# Side-chain substitutions in a helical minibinder against caveolin

Caveolin target sequence: MILRELNHTYYRPVDIVVVREYQDIMYEPKGVHSFSCLAKAKNYFGKREVLEVVDYEATRTTRIYLQG

Starting binder, 84 residues: MRERYERLIEELKRLIEEFQEAFYSASPEDPELRRVIRIRILVSSLLLAYAEGALAAGDASNLDDFERNYRRRRGVLEEVRRRL

Backbone model:
């Protein structure tokens, strides 16, 4: 599934983590990309495959791991 | 809350080791399962780093979420093991 297809809470801030596979090893080459909502993240990363979605309820944020 | 963080961090390290063992137990001819396990190792390692950073900052605000996330990942490991 790609990020544009993700049906998730739209009004929470999202933190996008783009991960890359290099020689069959997955790693995070860059830091975190923060957006005020999922819709804005979709504008930049909409075609990226979603690897995992993690909700942090206490801080009302969602962290999304995407394939680089 | 330091004790809870330290226990969580120790448990996450153990979880990552168990995923690594599962990766090496999975057939090289099943790339879908091996990819799933590699993804779980990566995202669990990022959770560990996030929890370690929060502990270093003295920030307990996400601790309950970290523990819930750990339990969910433990359940995923059990499912992975059934597929081996």
């Amino acid at each position: 599934m790609i990020l544009r297809e993700l049906n998730h809470t739209y009004y929470r801030p999202v933190d996008i983590v783009v991960v890359r596979e290099y020689q069959d090893i997955m790693y995070e080459p860059k830091g975190v990309h923060s957006f005020s909502c999922l819709a804005k993240a979709k504008n930049y990363f909409g075609k990226r495959e979603v690897l995992e979605v993690v909700d942090y309820e206490a801080t009302r944020t969602t962290r999304i791991y995407l394939q680089g | 809350m330091r004790e809870r963080y330290e226990r969580l961090i120790e448990e996450l390290k153990r979880l990552i080791e168990e995923f690594q063992e599962a990766f090496y137990s999975a057939s090289p001819e099943d790339p879908e399962l091996r990819r799933v396990i590699r993804i779980r190792i990566l995202v669990s390692s990022l959770l560990l780093a996030y929890a370690e950073g929060a502990l270093a900052a003295g920030d307990a605000s996400n601790l309950d979420d970290f523990e819930r996330n750990y339990r969910r990942r433990r359940g995923v490991l059990e499912e992975v093991r059934r597929r081996l």

The site is a surface of strands and adjoining loops. Binder helix 2 lies across a hydrophobic patch formed by target Val19, Met26, Leu51 and Tyr65, bordered by Glu21, Glu49, Glu52 and Arg63. Helix 3 meets target Tyr56 and the loop from Glu57 to Thr59. All structures and binding outcomes here are computed predictions, with nothing measured.

Each step modifies the parent sequence, meaning the best binder so far, and substitutions carry forward only if they improve on it.

## Step 1: p.Tyr50Asp

Binder Tyr50, on helix 2, rests against target Tyr56 and Arg63. Assuming the binder acquires p.Tyr50Asp, the complex is predicted to be about as stable as before.

Asp50 forms a salt bridge with target Arg63 and a hydrogen bond to Tyr65, while binder Asn62 loses its hydrogen bond to target Thr59. The polar gains may roughly repay the lost packing.

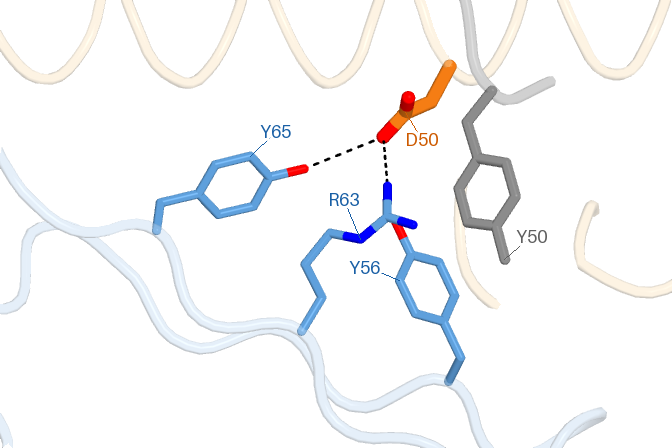
Binder p.Tyr50Asp, with the old side chain in gray, the new one in orange, and target Tyr56, Arg63 and Tyr65 in blue. In every panel, a dashed line is a polar contact in that particular model; the text goes by what most predictions agree on, which may be fewer bonds.

## Step 2: p.Val43Arg + p.Asp65Leu

Binder Val43, on helix 2, touches target Glu52 and Tyr65. Binder Asp65, on helix 3, lies against target Tyr56 and Glu57 and hydrogen-bonds to the backbone of Glu57 and Ala58. If both substitutions are applied, predicted binding drops sharply.

No reliable bound arrangement emerges. Arginine may be too bulky, and a leucine side chain cannot hydrogen-bond to the loop, so either could be responsible.

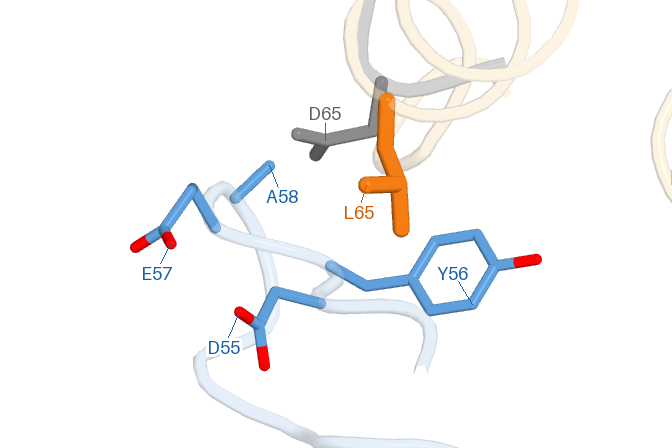
Binder p.Asp65Leu, superposed on the parent pose, with target Asp55, Tyr56, Glu57 and Ala58.

## Step 3: p.Tyr50Met

The binder ring lying against target Tyr56 and Arg63 gives way to a flexible thioether. Computationally, the binder carrying p.Tyr50Met binds comparably to the parent sequence.

Methionine keeps both packing partners, although binder Asn62 again loses its hydrogen bond to target Thr59. The ring itself appears dispensable.

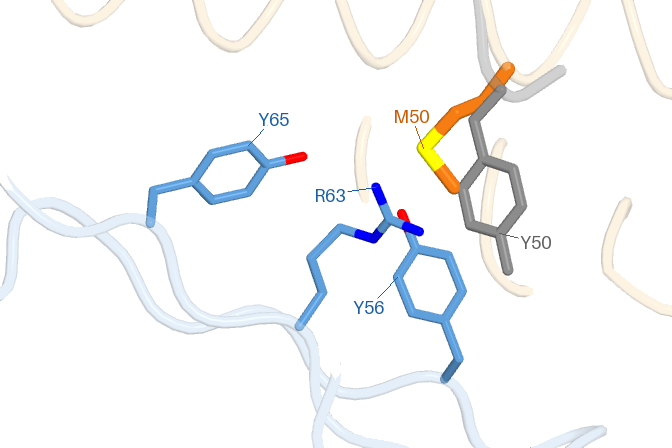
Binder p.Tyr50Met beside target Tyr56, Arg63 and Tyr65.

## Step 4: p.Phe66Asn

Binder Phe66, on helix 3, leans on target Tyr56. Modelled binding after p.Phe66Asn remains comparable.

Asparagine still touches that tyrosine and adds a hydrogen bond to it, which plausibly offsets the smaller nonpolar surface.

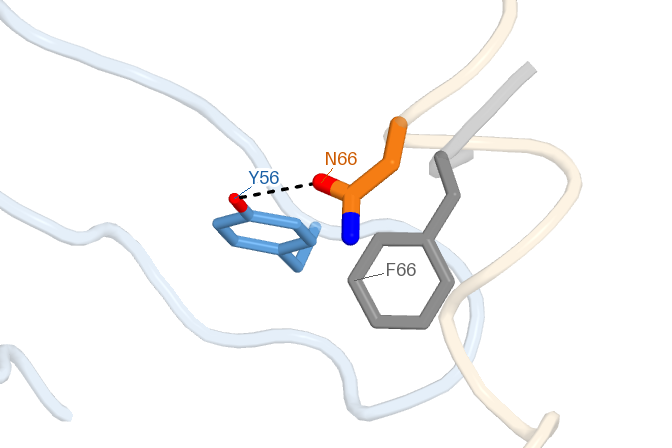
Binder p.Phe66Asn next to target Tyr56.

## Step 5: p.Ile39Gln + p.Arg72Leu

Binder Ile39, on helix 2, contacts target Leu51, and binder Arg72, on helix 3, pairs with target Glu52. With both substitutions, the complex is expected to be less stable.

The binder cannot be placed with confidence. One change brings a polar amide to a hydrophobic patch and the other removes a salt bridge, but their effects cannot be separated.

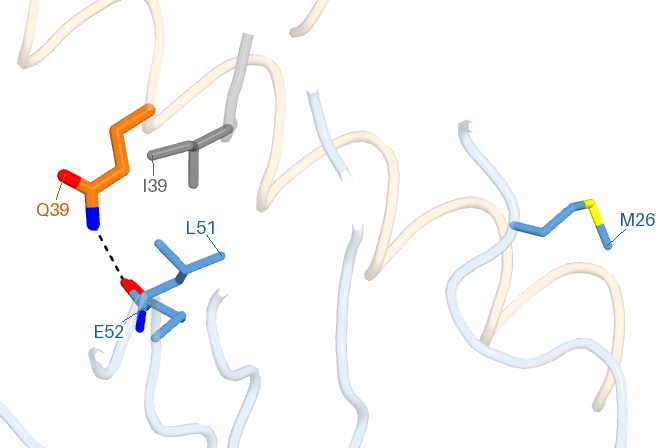
Binder p.Ile39Gln with target Met26, Leu51 and Glu52.

## Step 6: p.Asn62Asp

Binder Asn62, on helix 3, touches target Tyr56 and hydrogen-bonds to Thr59. If p.Asn62Asp is applied, predicted binding goes down.

The bound geometry is uncertain. Since the shape hardly changes, the likely cause is the loss of the amide donor or the added negative charge near an already acidic stretch of the target.

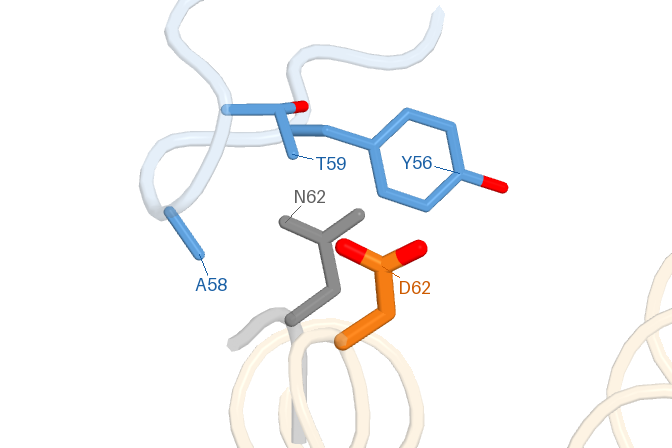
Binder p.Asn62Asp near target Tyr56, Ala58 and Thr59.

## Step 7: p.Leu46Met + p.Asp65Lys

Binder Leu46, on helix 2, sits among target Val19, Glu28 and Tyr65, while binder Asp65 holds the target loop backbone. Computationally, this variant compares unfavorably with the parent sequence.

Its contacts cannot be read reliably. Methionine is a mild change, whereas lysine reverses a charge and removes hydrogen-bond acceptors. That makes Lys65 the stronger suspect, though it is not tested alone.

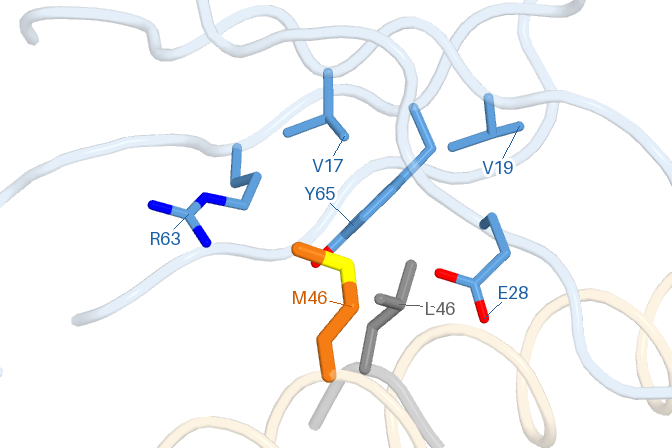
Binder p.Leu46Met among target Val17, Val19, Glu28, Arg63 and Tyr65.

## Step 8: p.Arg35Gly + p.Val43Asp

Binder Arg35, on helix 2, forms a salt bridge with target Glu49, and binder Val43 meets target Glu52 and Tyr65. Predicted binding deteriorates after these substitutions.

The model settles on no trustworthy placement. Glycine removes the bridge and may loosen the helix, while aspartate could repel target Glu52.

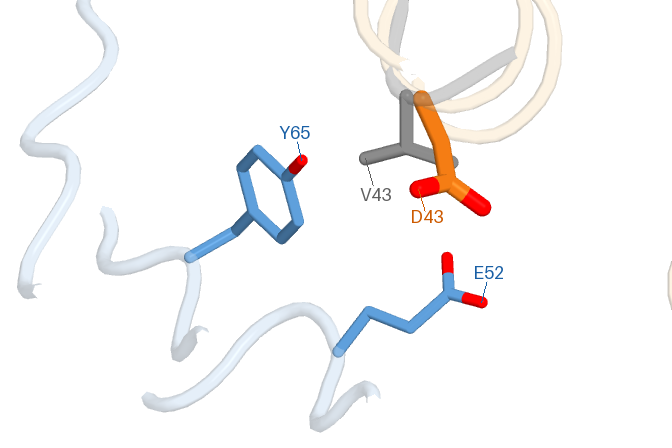
Binder p.Val43Asp, superposed on the parent pose, with target Glu52 and Tyr65.

## Step 9: p.Leu42Lys

Binder Leu42, on helix 2, covers target Val19 and Met26. Assuming the binder acquires p.Leu42Lys, the complex is predicted to be more stable, and this variant becomes the parent sequence.

Lysine keeps the contact with target Val19 but gives up Met26, and binder Val43 loses touch with target Glu52. These contacts do not explain the gain, although a positive charge may suit the generally acidic surroundings.

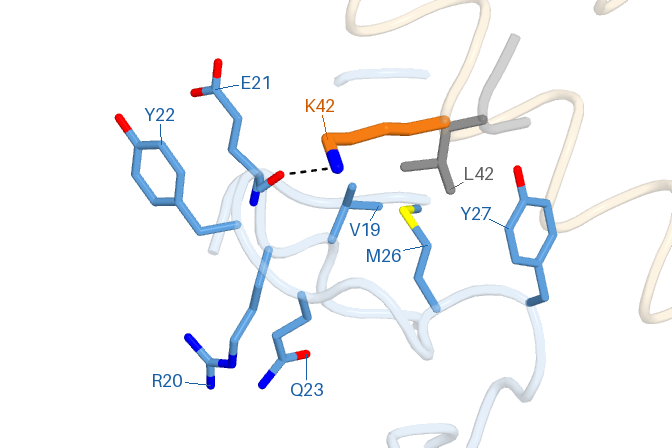
Binder p.Leu42Lys with target Val19 through Gln23, Met26 and Tyr27.

## Step 10: p.Tyr50Gly + p.Ser61Glu

Binder Tyr50 lies against target Tyr56 and Arg63, whereas binder Ser61, on helix 3, only grazes target Ala58 and Thr59. If both are replaced, computed binding falls steeply.

There is no dependable pose to inspect. Unlike aspartate or methionine, glycine offers no side chain to target Arg63, and it may weaken the helix. The glutamate could also be unwelcome beside the acidic target loop.

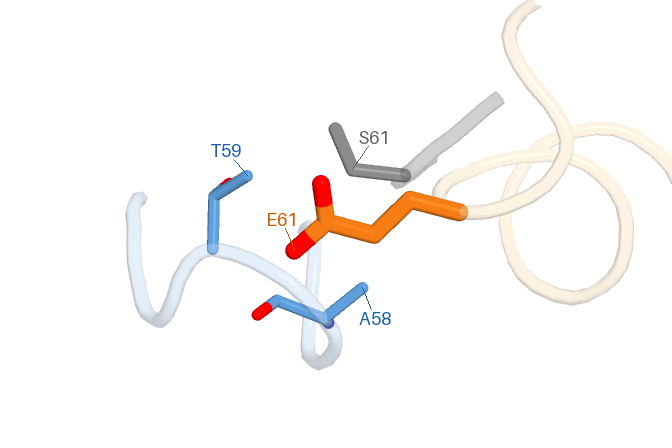
Binder p.Ser61Glu beside target Ala58 and Thr59.

## Step 11: p.Arg40Lys + p.Tyr50Met

Binder Arg40, on helix 2, pairs with target Glu52, and binder Tyr50 still contacts target Tyr56 and Arg63. Modelled binding improves after these substitutions, and both join Lys42 in the parent sequence.

Both new residues keep the old partners. Binder Lys42 gains a hydrogen bond to the target Arg20 backbone, binder Val43 regains target Glu52, and binder Asn62 lets go of target Thr59. Met50 alone is neutral in step 3, which hints at Lys40, but the background differs.

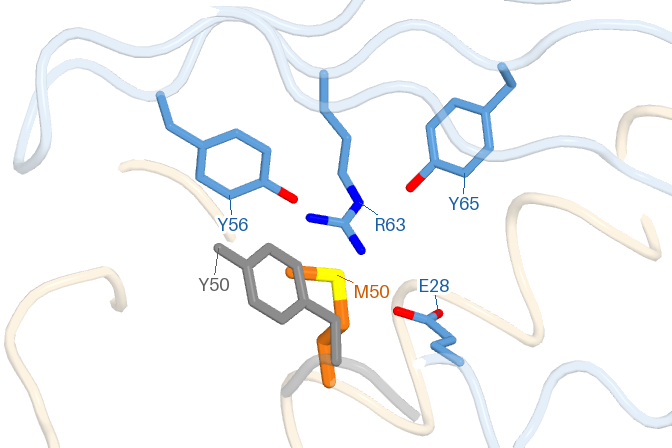
Binder p.Tyr50Met with target Glu28, Tyr56, Arg63 and Tyr65.

## Step 12: p.Val43His + p.Asp65Val

Binder Val43 abuts target Glu52 and Tyr65, and binder Asp65 bonds to the backbone of target Glu57 and Ala58. Computationally, the doubly substituted binder binds far less well than the parent sequence.

Its position on the target is unresolved. As in step 2, a larger residue at 43 accompanies a nonpolar one at 65, so crowding and lost hydrogen bonds are both plausible.

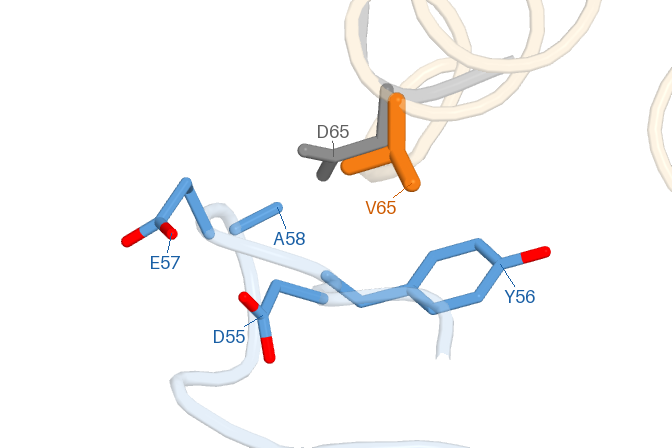
Binder p.Asp65Val, superposed on the parent pose, with target Asp55 through Ala58.

## Step 13: p.Lys42Leu

Binder Lys42 touches target Val19 and hydrogen-bonds to the Arg20 backbone. With leucine restored, the complex is expected to be more stable, and the substitution is kept.

Leucine again covers target Val19 and Met26. Since the opposite exchange helps in step 9, the preference may depend on binder residues 40 and 50, though the contacts do not show how. The parent sequence now differs from the neutral step 3 variant only by Lys40, which suggests that this lysine helps alongside Met50.

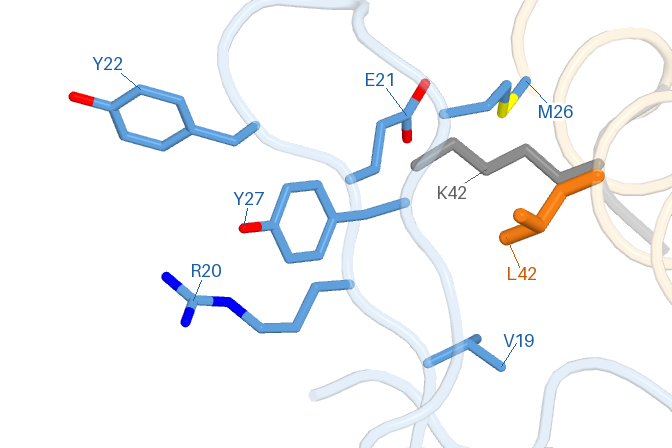
Binder p.Lys42Leu with target Val19 through Tyr22, Met26 and Tyr27.

## Step 14: p.Lys40Arg + p.Leu46Asp

Binder Lys40 pairs with target Glu52, and binder Leu46 rests on target Val19 and Tyr65. If both substitutions are applied, predicted binding goes down.

Arg40 keeps the salt bridge. Asp46 pairs with target Arg63 and hydrogen-bonds to Tyr65 but leaves Val19, while binder Arg38 and Leu42 add contacts with target Asp24 and Tyr27, respectively. Stripping water from the carboxylate may cost more than these gains return, and losing Lys40 may also contribute.

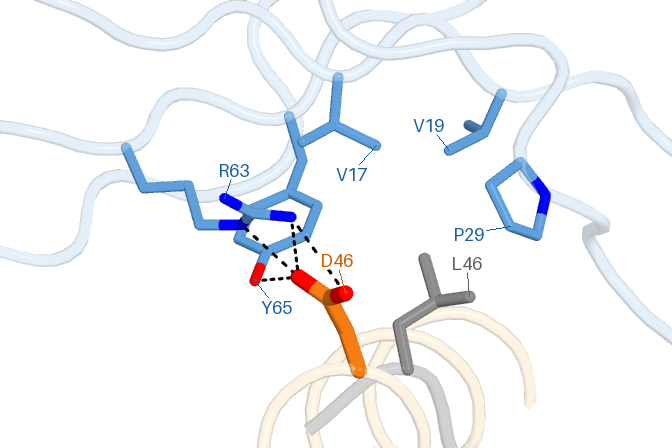
Binder p.Leu46Asp among target Val17, Val19, Pro29, Arg63 and Tyr65.

## Step 15: p.Asn69Ile

Binder Asn69, on helix 3, makes only glancing contact with target Val54 and Tyr56. Computed binding after p.Asn69Ile remains comparable, so the parent sequence keeps asparagine.

Isoleucine settles against both residues, binder Arg38 gains contacts with target Asp24, and binder Ile39 reaches target Glu52. Why the extra packing brings no clear benefit is not apparent.

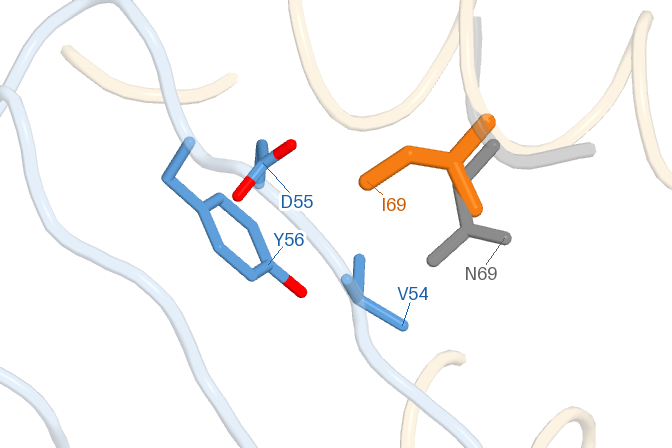
Binder p.Asn69Ile beside target Val54, Asp55 and Tyr56.

## Step 16: p.Ile39Val + p.Asp65Ala

Binder Ile39 contacts target Leu51, while binder Asp65 touches target Tyr56 and bonds to the loop backbone. Computationally, the binder with both side chains shortened compares very unfavorably with the parent sequence.

No convincing complex is modelled. Valine may fall short of target Leu51, and alanine cannot supply the carboxylate's hydrogen bonds.

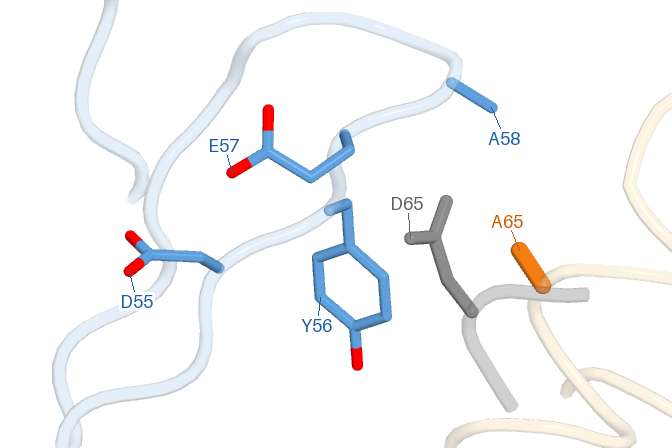
Binder p.Asp65Ala with target Asp55, Tyr56, Glu57 and Ala58.

## Step 17: p.Val43Glu

Binder Val43 sits against target Glu52 and Tyr65. Assuming the binder acquires p.Val43Glu, the complex is predicted to be much less stable.

The pose is unreliable, but here the loss traces to a single substitution. A longer, acidic side chain probably crowds the spot and repels target Glu52.

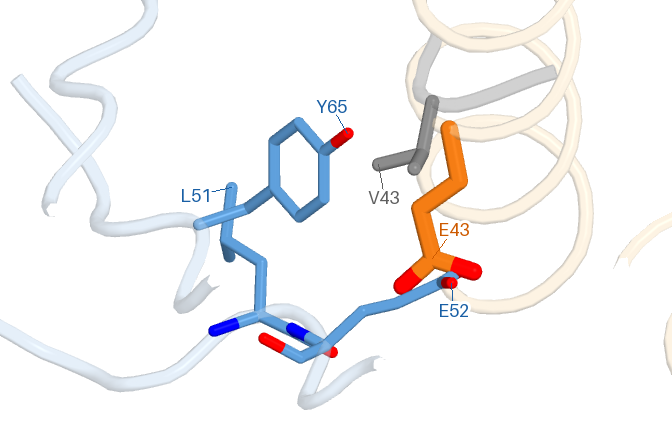
Binder p.Val43Glu, superposed on the parent pose, with target Leu51, Glu52 and Tyr65.

## Step 18: p.Ile39Phe + p.Asn69Ile

Binder Ile39 touches target Leu51, and binder Asn69 skims target Val54 and Tyr56. If both substitutions are applied, predicted binding goes up, and both are kept.

Phe39 spans target Val19, Met26, Leu51, Glu52 and Tyr65, while binder Ile69 lies on target Val54 and Tyr56. Among the surrounding shifts, binder Arg68 bonds to the target Asp55 backbone, and binder Val43, Leu46 and Asn62 each shed some packing. Because Ile69 alone is neutral in step 15, the gain probably comes from the ring filling the hydrophobic patch, perhaps with help from Ile69.

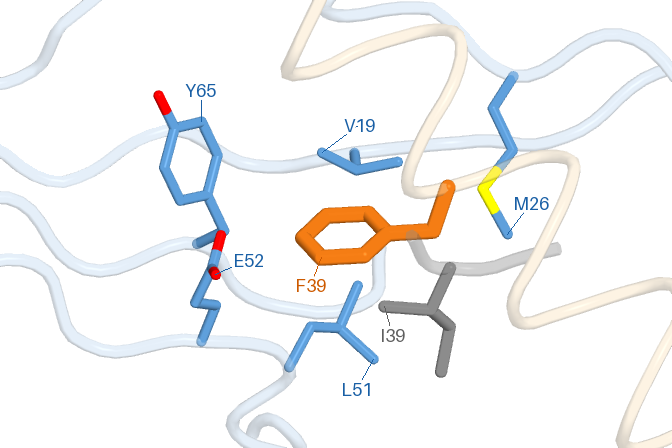
Binder p.Ile39Phe among target Val19, Met26, Leu51, Glu52 and Tyr65.

## The best design and what the target favors

The step 18 variant is the best overall. It carries p.Ile39Phe + p.Arg40Lys + p.Tyr50Met + p.Asn69Ile and is predicted to bind far better than the start, with a confidently modelled interface.

Final binder: MRERYERLIEELKRLIEEFQEAFYSASPEDPELRRVIRFKILVSSLLLAMAEGALAAGDASNLDDFERIYRRRRGVLEEVRRRL

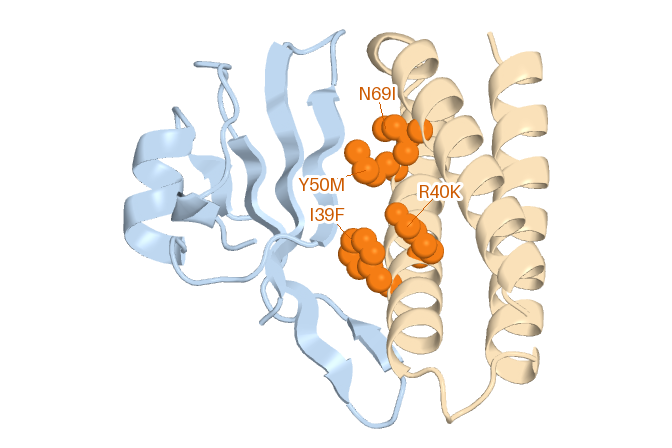
The whole final complex, with the target in pale blue, the binder in pale orange and side chains that differ from the start as orange spheres.

On binder helix 2, the predictions favor a nonpolar center: an aromatic ring at 39, a compact valine at 43, and leucines at 42 and 46, although the choice between leucine and lysine at 42 appears to depend on context. Position 50 accepts tyrosine, methionine or aspartate, all of which engage target Arg63. Basic residues surround this center, with binder Arg35 meeting target Glu49, binder Arg38 meeting target Glu21 and Asp24, and binder Lys40 joining Arg72 and Arg73 of helix 3 at target Glu52.

Along helix 3, the favored design gathers Asp65, Phe66 and Ile69 around target Tyr56, with asparagine tolerated at 66. Binder Asp65 looks worth keeping for its hydrogen bonds to the target loop, since every variant lacking it fares worse, though each carries a second substitution.

The predictions argue most directly against acidic side chains at binder positions 43 and 62. Paired substitutions also suggest caution with bulk at 43, aspartate at 46, glutamate at 61, a smaller or polar residue at 39, glycine in helix 2, and removal of the surrounding salt bridges.